Side-chain replacements in a nanobody against an ArsR family regulator

Our target is an ArsR family transcriptional regulator from Micrococcaceae, with the sequence: MNGPTDAVREQLIFAALSDTTRRRMLKLLGENASSASRLSSPLGISRQAVAKHLLILVDAGLARRRRNGREIVFELVAHGLDTATTYIKSLEPVMGD

The starting nanobody, numbered sequentially rather than by an antibody scheme, is: DVQLVESGGGLVQAGGSLRLSCAASGFTLRDYVMYWGRQAPGKGREWVSGIYELLNITYYADSVKGRFTISRDNAKNTLYLQMNNLKPEDTALYYCARYDADTNYLDYWGQGTQVTVSS

Every structure and every effect on binding described here is a computer prediction, not a measurement.

We begin in the binder's CDR2, with Y to H at position 52. The tyrosine rests against target L12 and D59 and forms a hydrogen bond to D59. The replacement is predicted to weaken binding, so the starting design remains our incumbent, the best design so far. The variant has no reliable modelled pose, but the shorter histidine plausibly struggles to cover the leucine while reaching the aspartate.

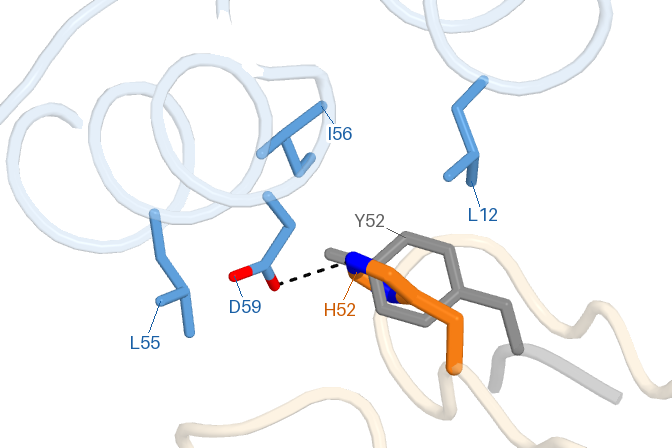
Y to H at position 52, with the old side chain in gray, the new one in orange, and target L12, L55, I56 and D59 in blue. Each close-up shows one of several predicted models, with close polar atoms joined by dashes; a bond that most other predictions lack is treated as absent in the text.

Next we combine D to L at position 31 in CDR1, Y to F at position 59 in CDR2, and L to I at position 106 in CDR3. Binder D31 grazes target L55 and D59, binder Y59 lies against target V8 and Q11, and L106 meets target T5. Computed binding goes up, and all three replacements carry forward. L31 and F59 keep their predecessors' contacts, while I106 has no steady partner. Shedding polar groups near the interface may help, though the contacts single out no cause.

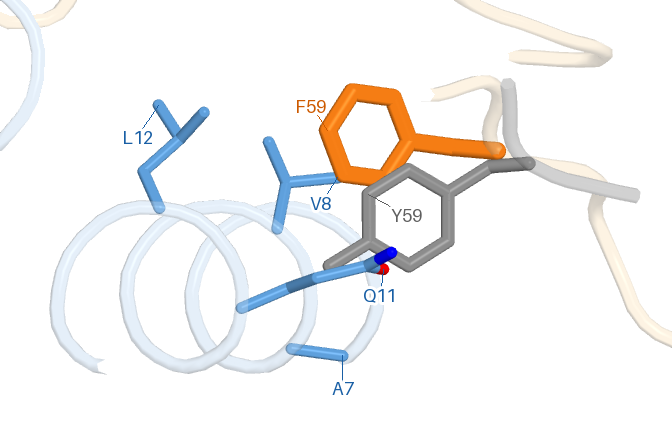
Y to F at position 59, beside target A7, V8, Q11 and L12.

Now consider L to D at position 54, where the CDR2 leucine sits against L55 and I56 on a target helix. This is predicted to destabilize the complex severely, and we keep the incumbent. No trustworthy pose emerges. A likely explanation is that a carboxylate gives up water to approach these hydrophobic side chains and gets little in return.

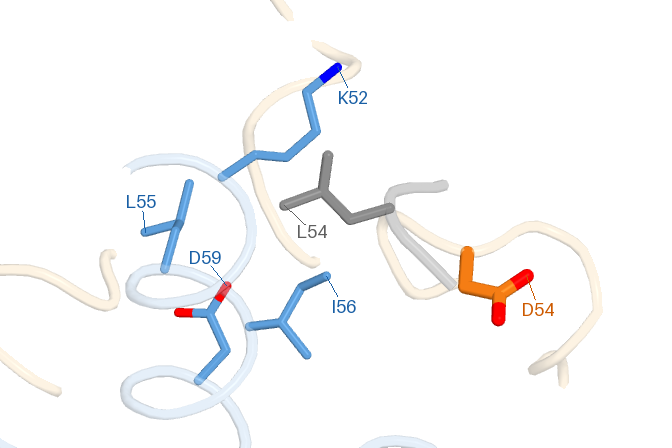
L to D at position 54, overlaid on the earlier design's pose, with target K52, L55, I56 and D59.

The following variant has Y to V at position 35 in CDR1 and, in CDR3, Y to Q at position 99 and D to Y at position 102. Y35 brushes target V8, Y99 hydrogen-bonds to target R9, and D102 just reaches target V58. It underperforms badly in silico and is dropped. The binder cannot be placed with confidence, so losing the bond to R9 is only one possible cause.

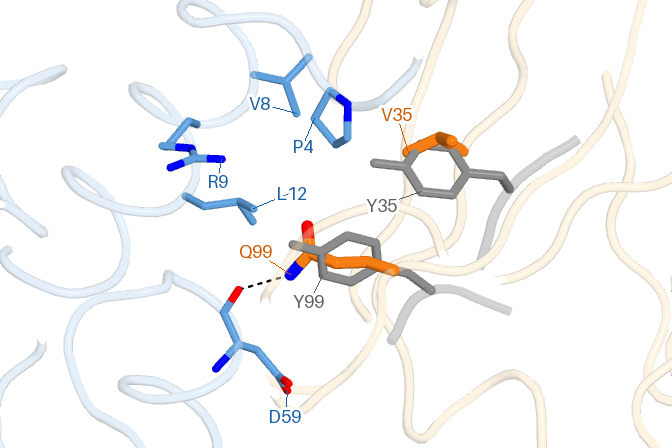
Y to Q at position 99 and Y to V at position 35, near target P4, V8, R9, L12 and D59.

Also in CDR3, we have N to D at position 104, whose asparagine hydrogen-bonds to target R9. The change is predicted to stabilize the complex, making this the incumbent. D104 forms a salt bridge with R9, while framework W47 picks up target M1 and Y99 picks up target G3. Aspartate is nearly the same shape as asparagine, so the gain probably comes from placing a negative charge beside the arginine.

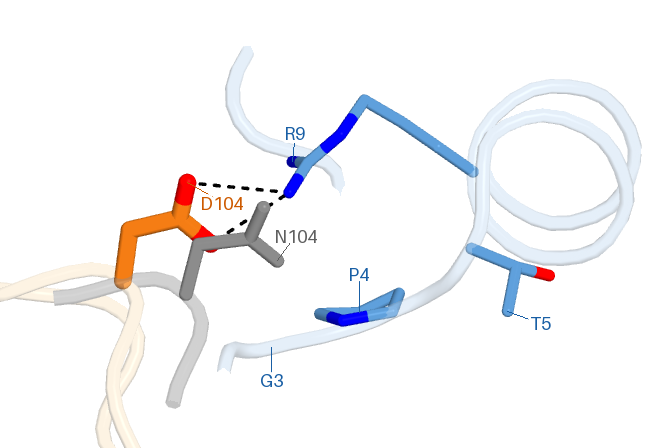
N to D at position 104, with target G3, P4, T5 and R9.

Then come Y to G at position 52, F to W at position 59, and A to R at position 101. Y52 holds target L12 and D59, F59 touches target V8, and A101 in CDR3 tucks against target V58 and D59. Computed binding goes down sharply, and the incumbent stands. Without a dependable pose, we can only suspect that glycine leaves a hole while the larger residues crowd their sites.

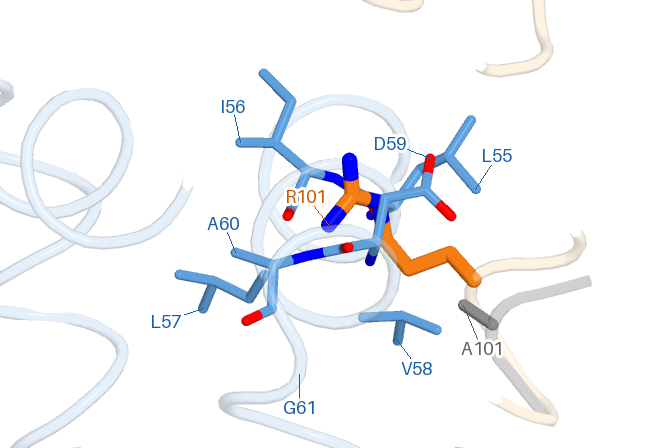
A to R at position 101, overlaid on the earlier design's pose, along target residues L55 to G61.

What about Y to I at position 52, by itself? Again, the tyrosine covers target L12 and bonds to target D59. This variant is expected to be a much weaker binder and is set aside. Its placement is uncertain, but hydrophobicity alone seems insufficient here. Isoleucine has neither a flat ring nor a hydrogen-bonding side chain, and histidine, which has both, costs less.

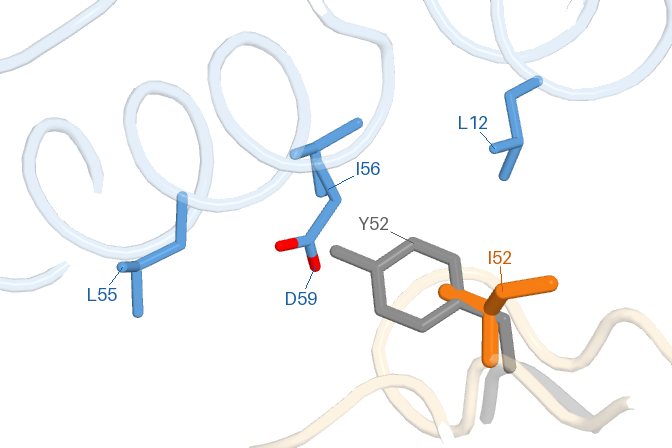
Y to I at position 52, facing target L12, L55, I56 and D59.

Over in CDR1, we try V to I at position 33, where the valine makes no consistent contact with the target. The variant outperforms the incumbent in silico and takes its place. I33 now reaches target L12. The extra carbon probably closes a small gap beside the leucine that Y52 already touches.

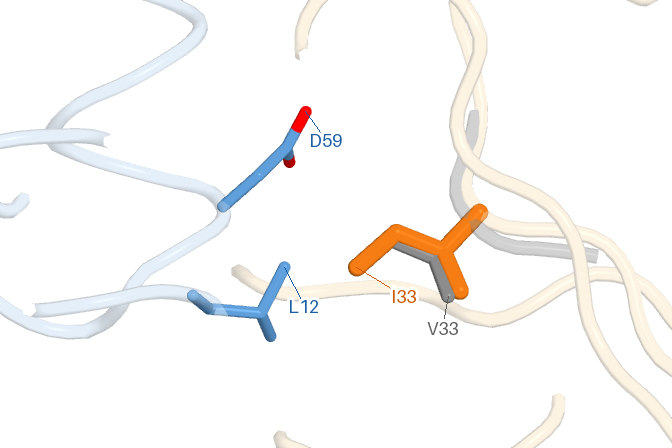
V to I at position 33, with target L12 and D59.

Our next combination is I to K at position 57, A to Y at position 101, and I to M at position 106. I57 in CDR2 leans on target Q11 and L12, A101 on target V58 and D59, and I106, in the current model, on target M1. Together they are predicted to weaken binding greatly, and none is kept. There is no convincing pose to inspect. A charge beside L12 or a large ring in the alanine's space could each be responsible.

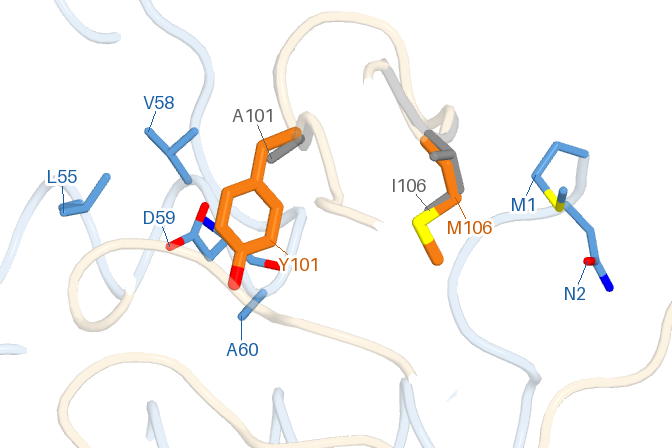
A to Y at position 101 and I to M at position 106, overlaid on the earlier design's pose, near target M1, N2, V58 and D59.

Take Y to V at position 105, a CDR3 residue that lies against target M1. Computed binding is essentially unchanged, so the incumbent stays. The valine makes no lasting contact, which suggests that the ring's contact with the target's N-terminal loop contributes little.

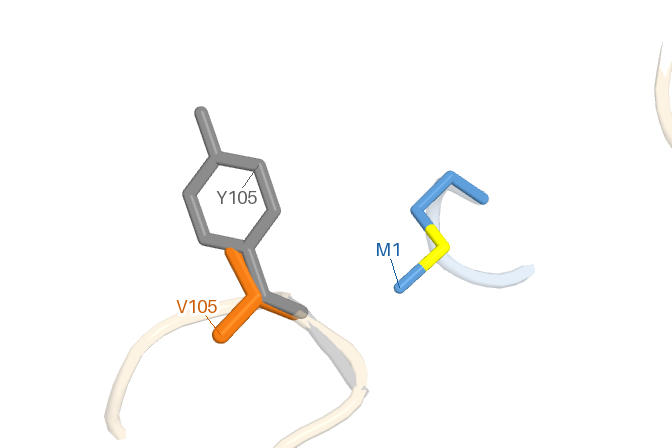
Y to V at position 105, with target M1.

Back in CDR2, we make I to H at position 57, replacing the side chain that covers target Q11 and L12. This is predicted to destabilize the complex markedly, and isoleucine is retained. The histidine only skims target Q11 and A15, and I33 loses target L12, although F59 gains it. A polar ring appears to be a poor substitute for an aliphatic side chain on this patch.

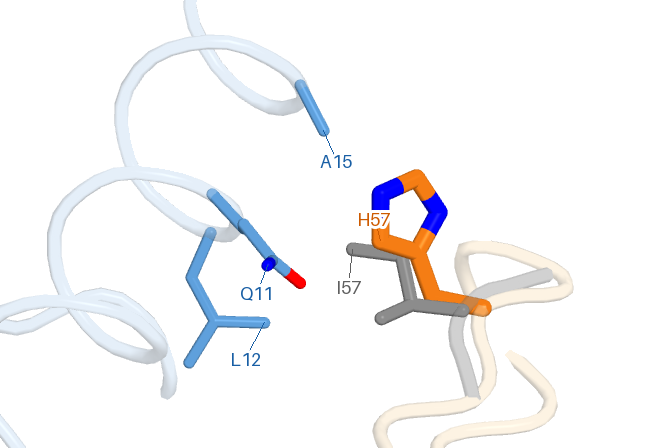
I to H at position 57, beside target Q11, L12 and A15.

Another variant brings together L to S at position 31, F to Y at position 59, and Y to F at position 99. L31 touches target L55 and F59 touches target V8, while Y99 lies on target G3 and P4 and hydrogen-bonds to R9. We get a far weaker expected binder, which goes no further. S31 only grazes target D59, and Y59 still meets V8. F99 keeps G3 and P4 but has no hydroxyl for R9. The lost bond and lost leucine contact may both matter.

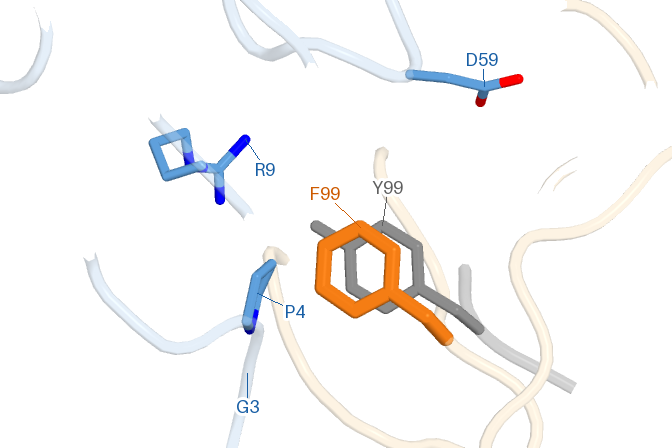
Y to F at position 99, among target G3, P4, R9 and D59.

We turn to I to A at position 33, Y to L at position 105, and I to Y at position 106. I33 contacts target L12, and the other two contact target M1. In silico, the variant underperforms by a wide margin, leaving the incumbent in place. A33 and L105 lose their partners, whereas Y106 lies along target M1 and N2 and bonds to the backbone of N2, and D102 reaches target R65. However, Y52 loses its bond to target D59, and Y99 loses target G3 and R9. The new contacts apparently cannot make up for those losses.

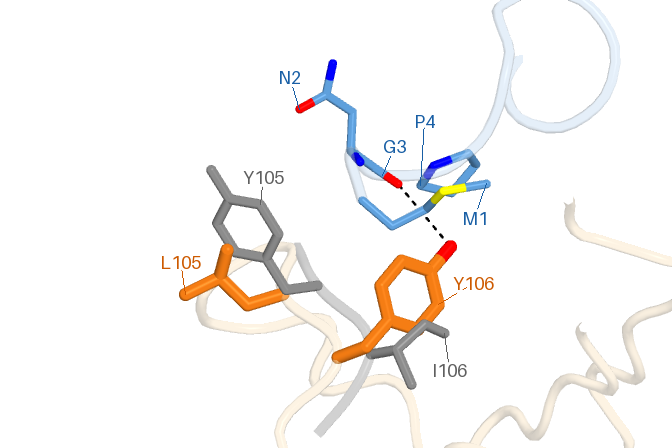
I to Y at position 106 and Y to L at position 105, with target M1, N2, G3 and P4.

Now we make R to G at position 30, I to L at position 57, and Y to A at position 105. R30 in CDR1 has no regular target partner, I57 sits on target Q11 and L12, and Y105 sits on target M1. The set is predicted to strengthen binding and becomes the incumbent. G30 stays out of steady contact, L57 keeps Q11 and L12, A105 brushes target G3, and F59 gains L12. A closer fit around L12 is a reasonable guess, but we cannot credit any one replacement.

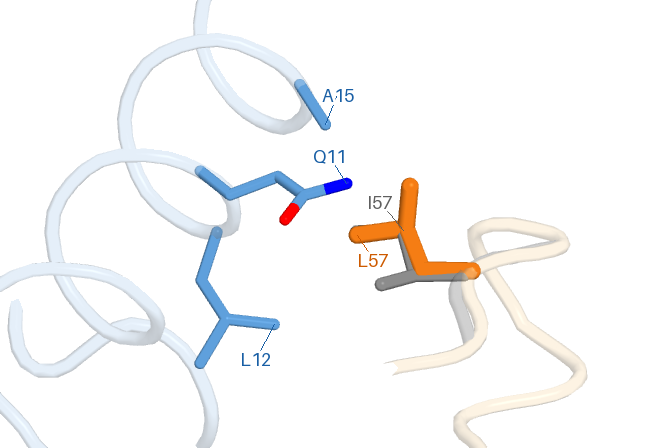
I to L at position 57, next to target Q11, L12 and A15.

The reverse swap, L to I at position 54, alters the residue lying against target L55 and I56. Computed binding goes down, so leucine stays. I54 keeps both partners, but the binder's neighbouring L55 loses target A15. Branching closer to the backbone may shift the loop, suggesting that this site cares about shape as well as hydrophobicity.

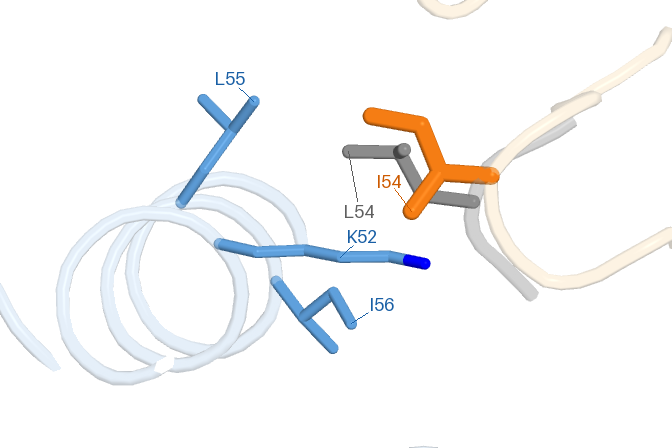
L to I at position 54, with target K52, L55 and I56.

Here is F to Y at position 59 on its own, with the phenylalanine now spanning target V8, Q11 and L12. The variant is expected to be a weaker binder and is not adopted. Y59 retains only V8, although the backbone of binder T58 gains a hydrogen bond to target Q11. The added hydroxyl probably keeps the ring from settling against the helix.

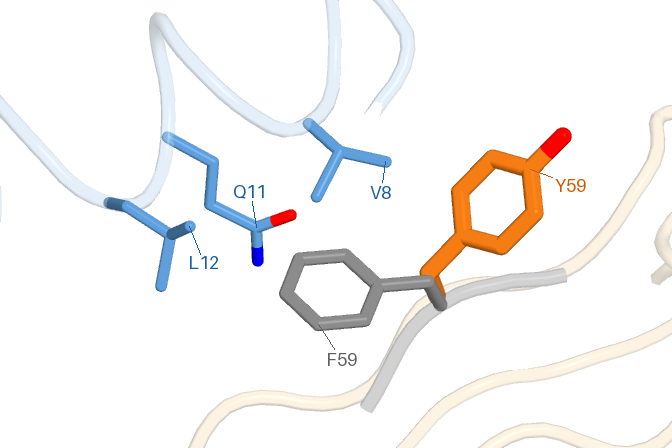
F to Y at position 59, beside target V8, Q11 and L12.

We also have A to F at position 105, where the alanine lightly touches target G3. Predicted binding stays about level, and the incumbent is unchanged. The phenylalanine rests on target N2, but as before, contact from this position seems to add little.

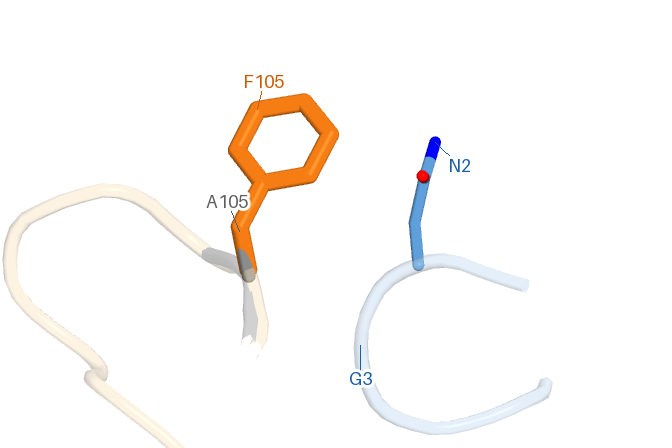
A to F at position 105, near target N2 and G3.

That leaves the incumbent as our best design overall, predicted to bind far more strongly than the start, with a confidently modelled interface. It carries G30, L31, I33, L57, F59, D104, A105 and I106, and its sequence is: DVQLVESGGGLVQAGGSLRLSCAASGFTLGLYIMYWGRQAPGKGREWVSGIYELLNLTFYADSVKGRFTISRDNAKNTLYLQMNNLKPEDTALYYCARYDADTDAIDYWGQGTQVTVSS

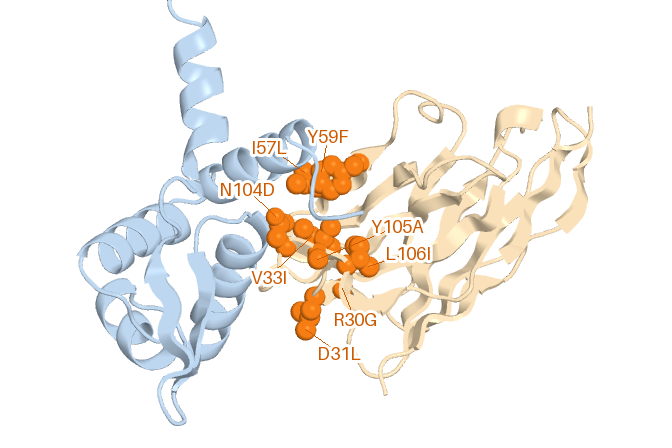
The whole final complex, with the target in pale blue, the binder in pale orange, and side chains that differ from the start as orange spheres.

So what does this target want? The predictions favor close hydrophobic cover of the target helix bearing V8, Q11 and L12, supplied by isoleucine at binder position 33, an aliphatic residue such as leucine at 57, and phenylalanine rather than tyrosine at 59. Against target L55 and I56, they favor leucine at 54. Tyrosine at 52 links the two surfaces, with its ring on target L12 and a hydrogen bond to target D59.

In CDR3, the predictions favor aspartate at 104 to pair with target R9. The best design also keeps Y99 bonded to R9, a small A101 against target V58 and D59, and D102 in a salt bridge with target R65, though none of these is tested alone. Position 105 appears tolerant. The things to avoid, by these predictions, are charged or polar residues at 54 and 57, loss of the tyrosine at 52, probably bulk at 101, and extra contact with the target's N-terminus that comes at the expense of the hydrogen bonds to its R9 and D59.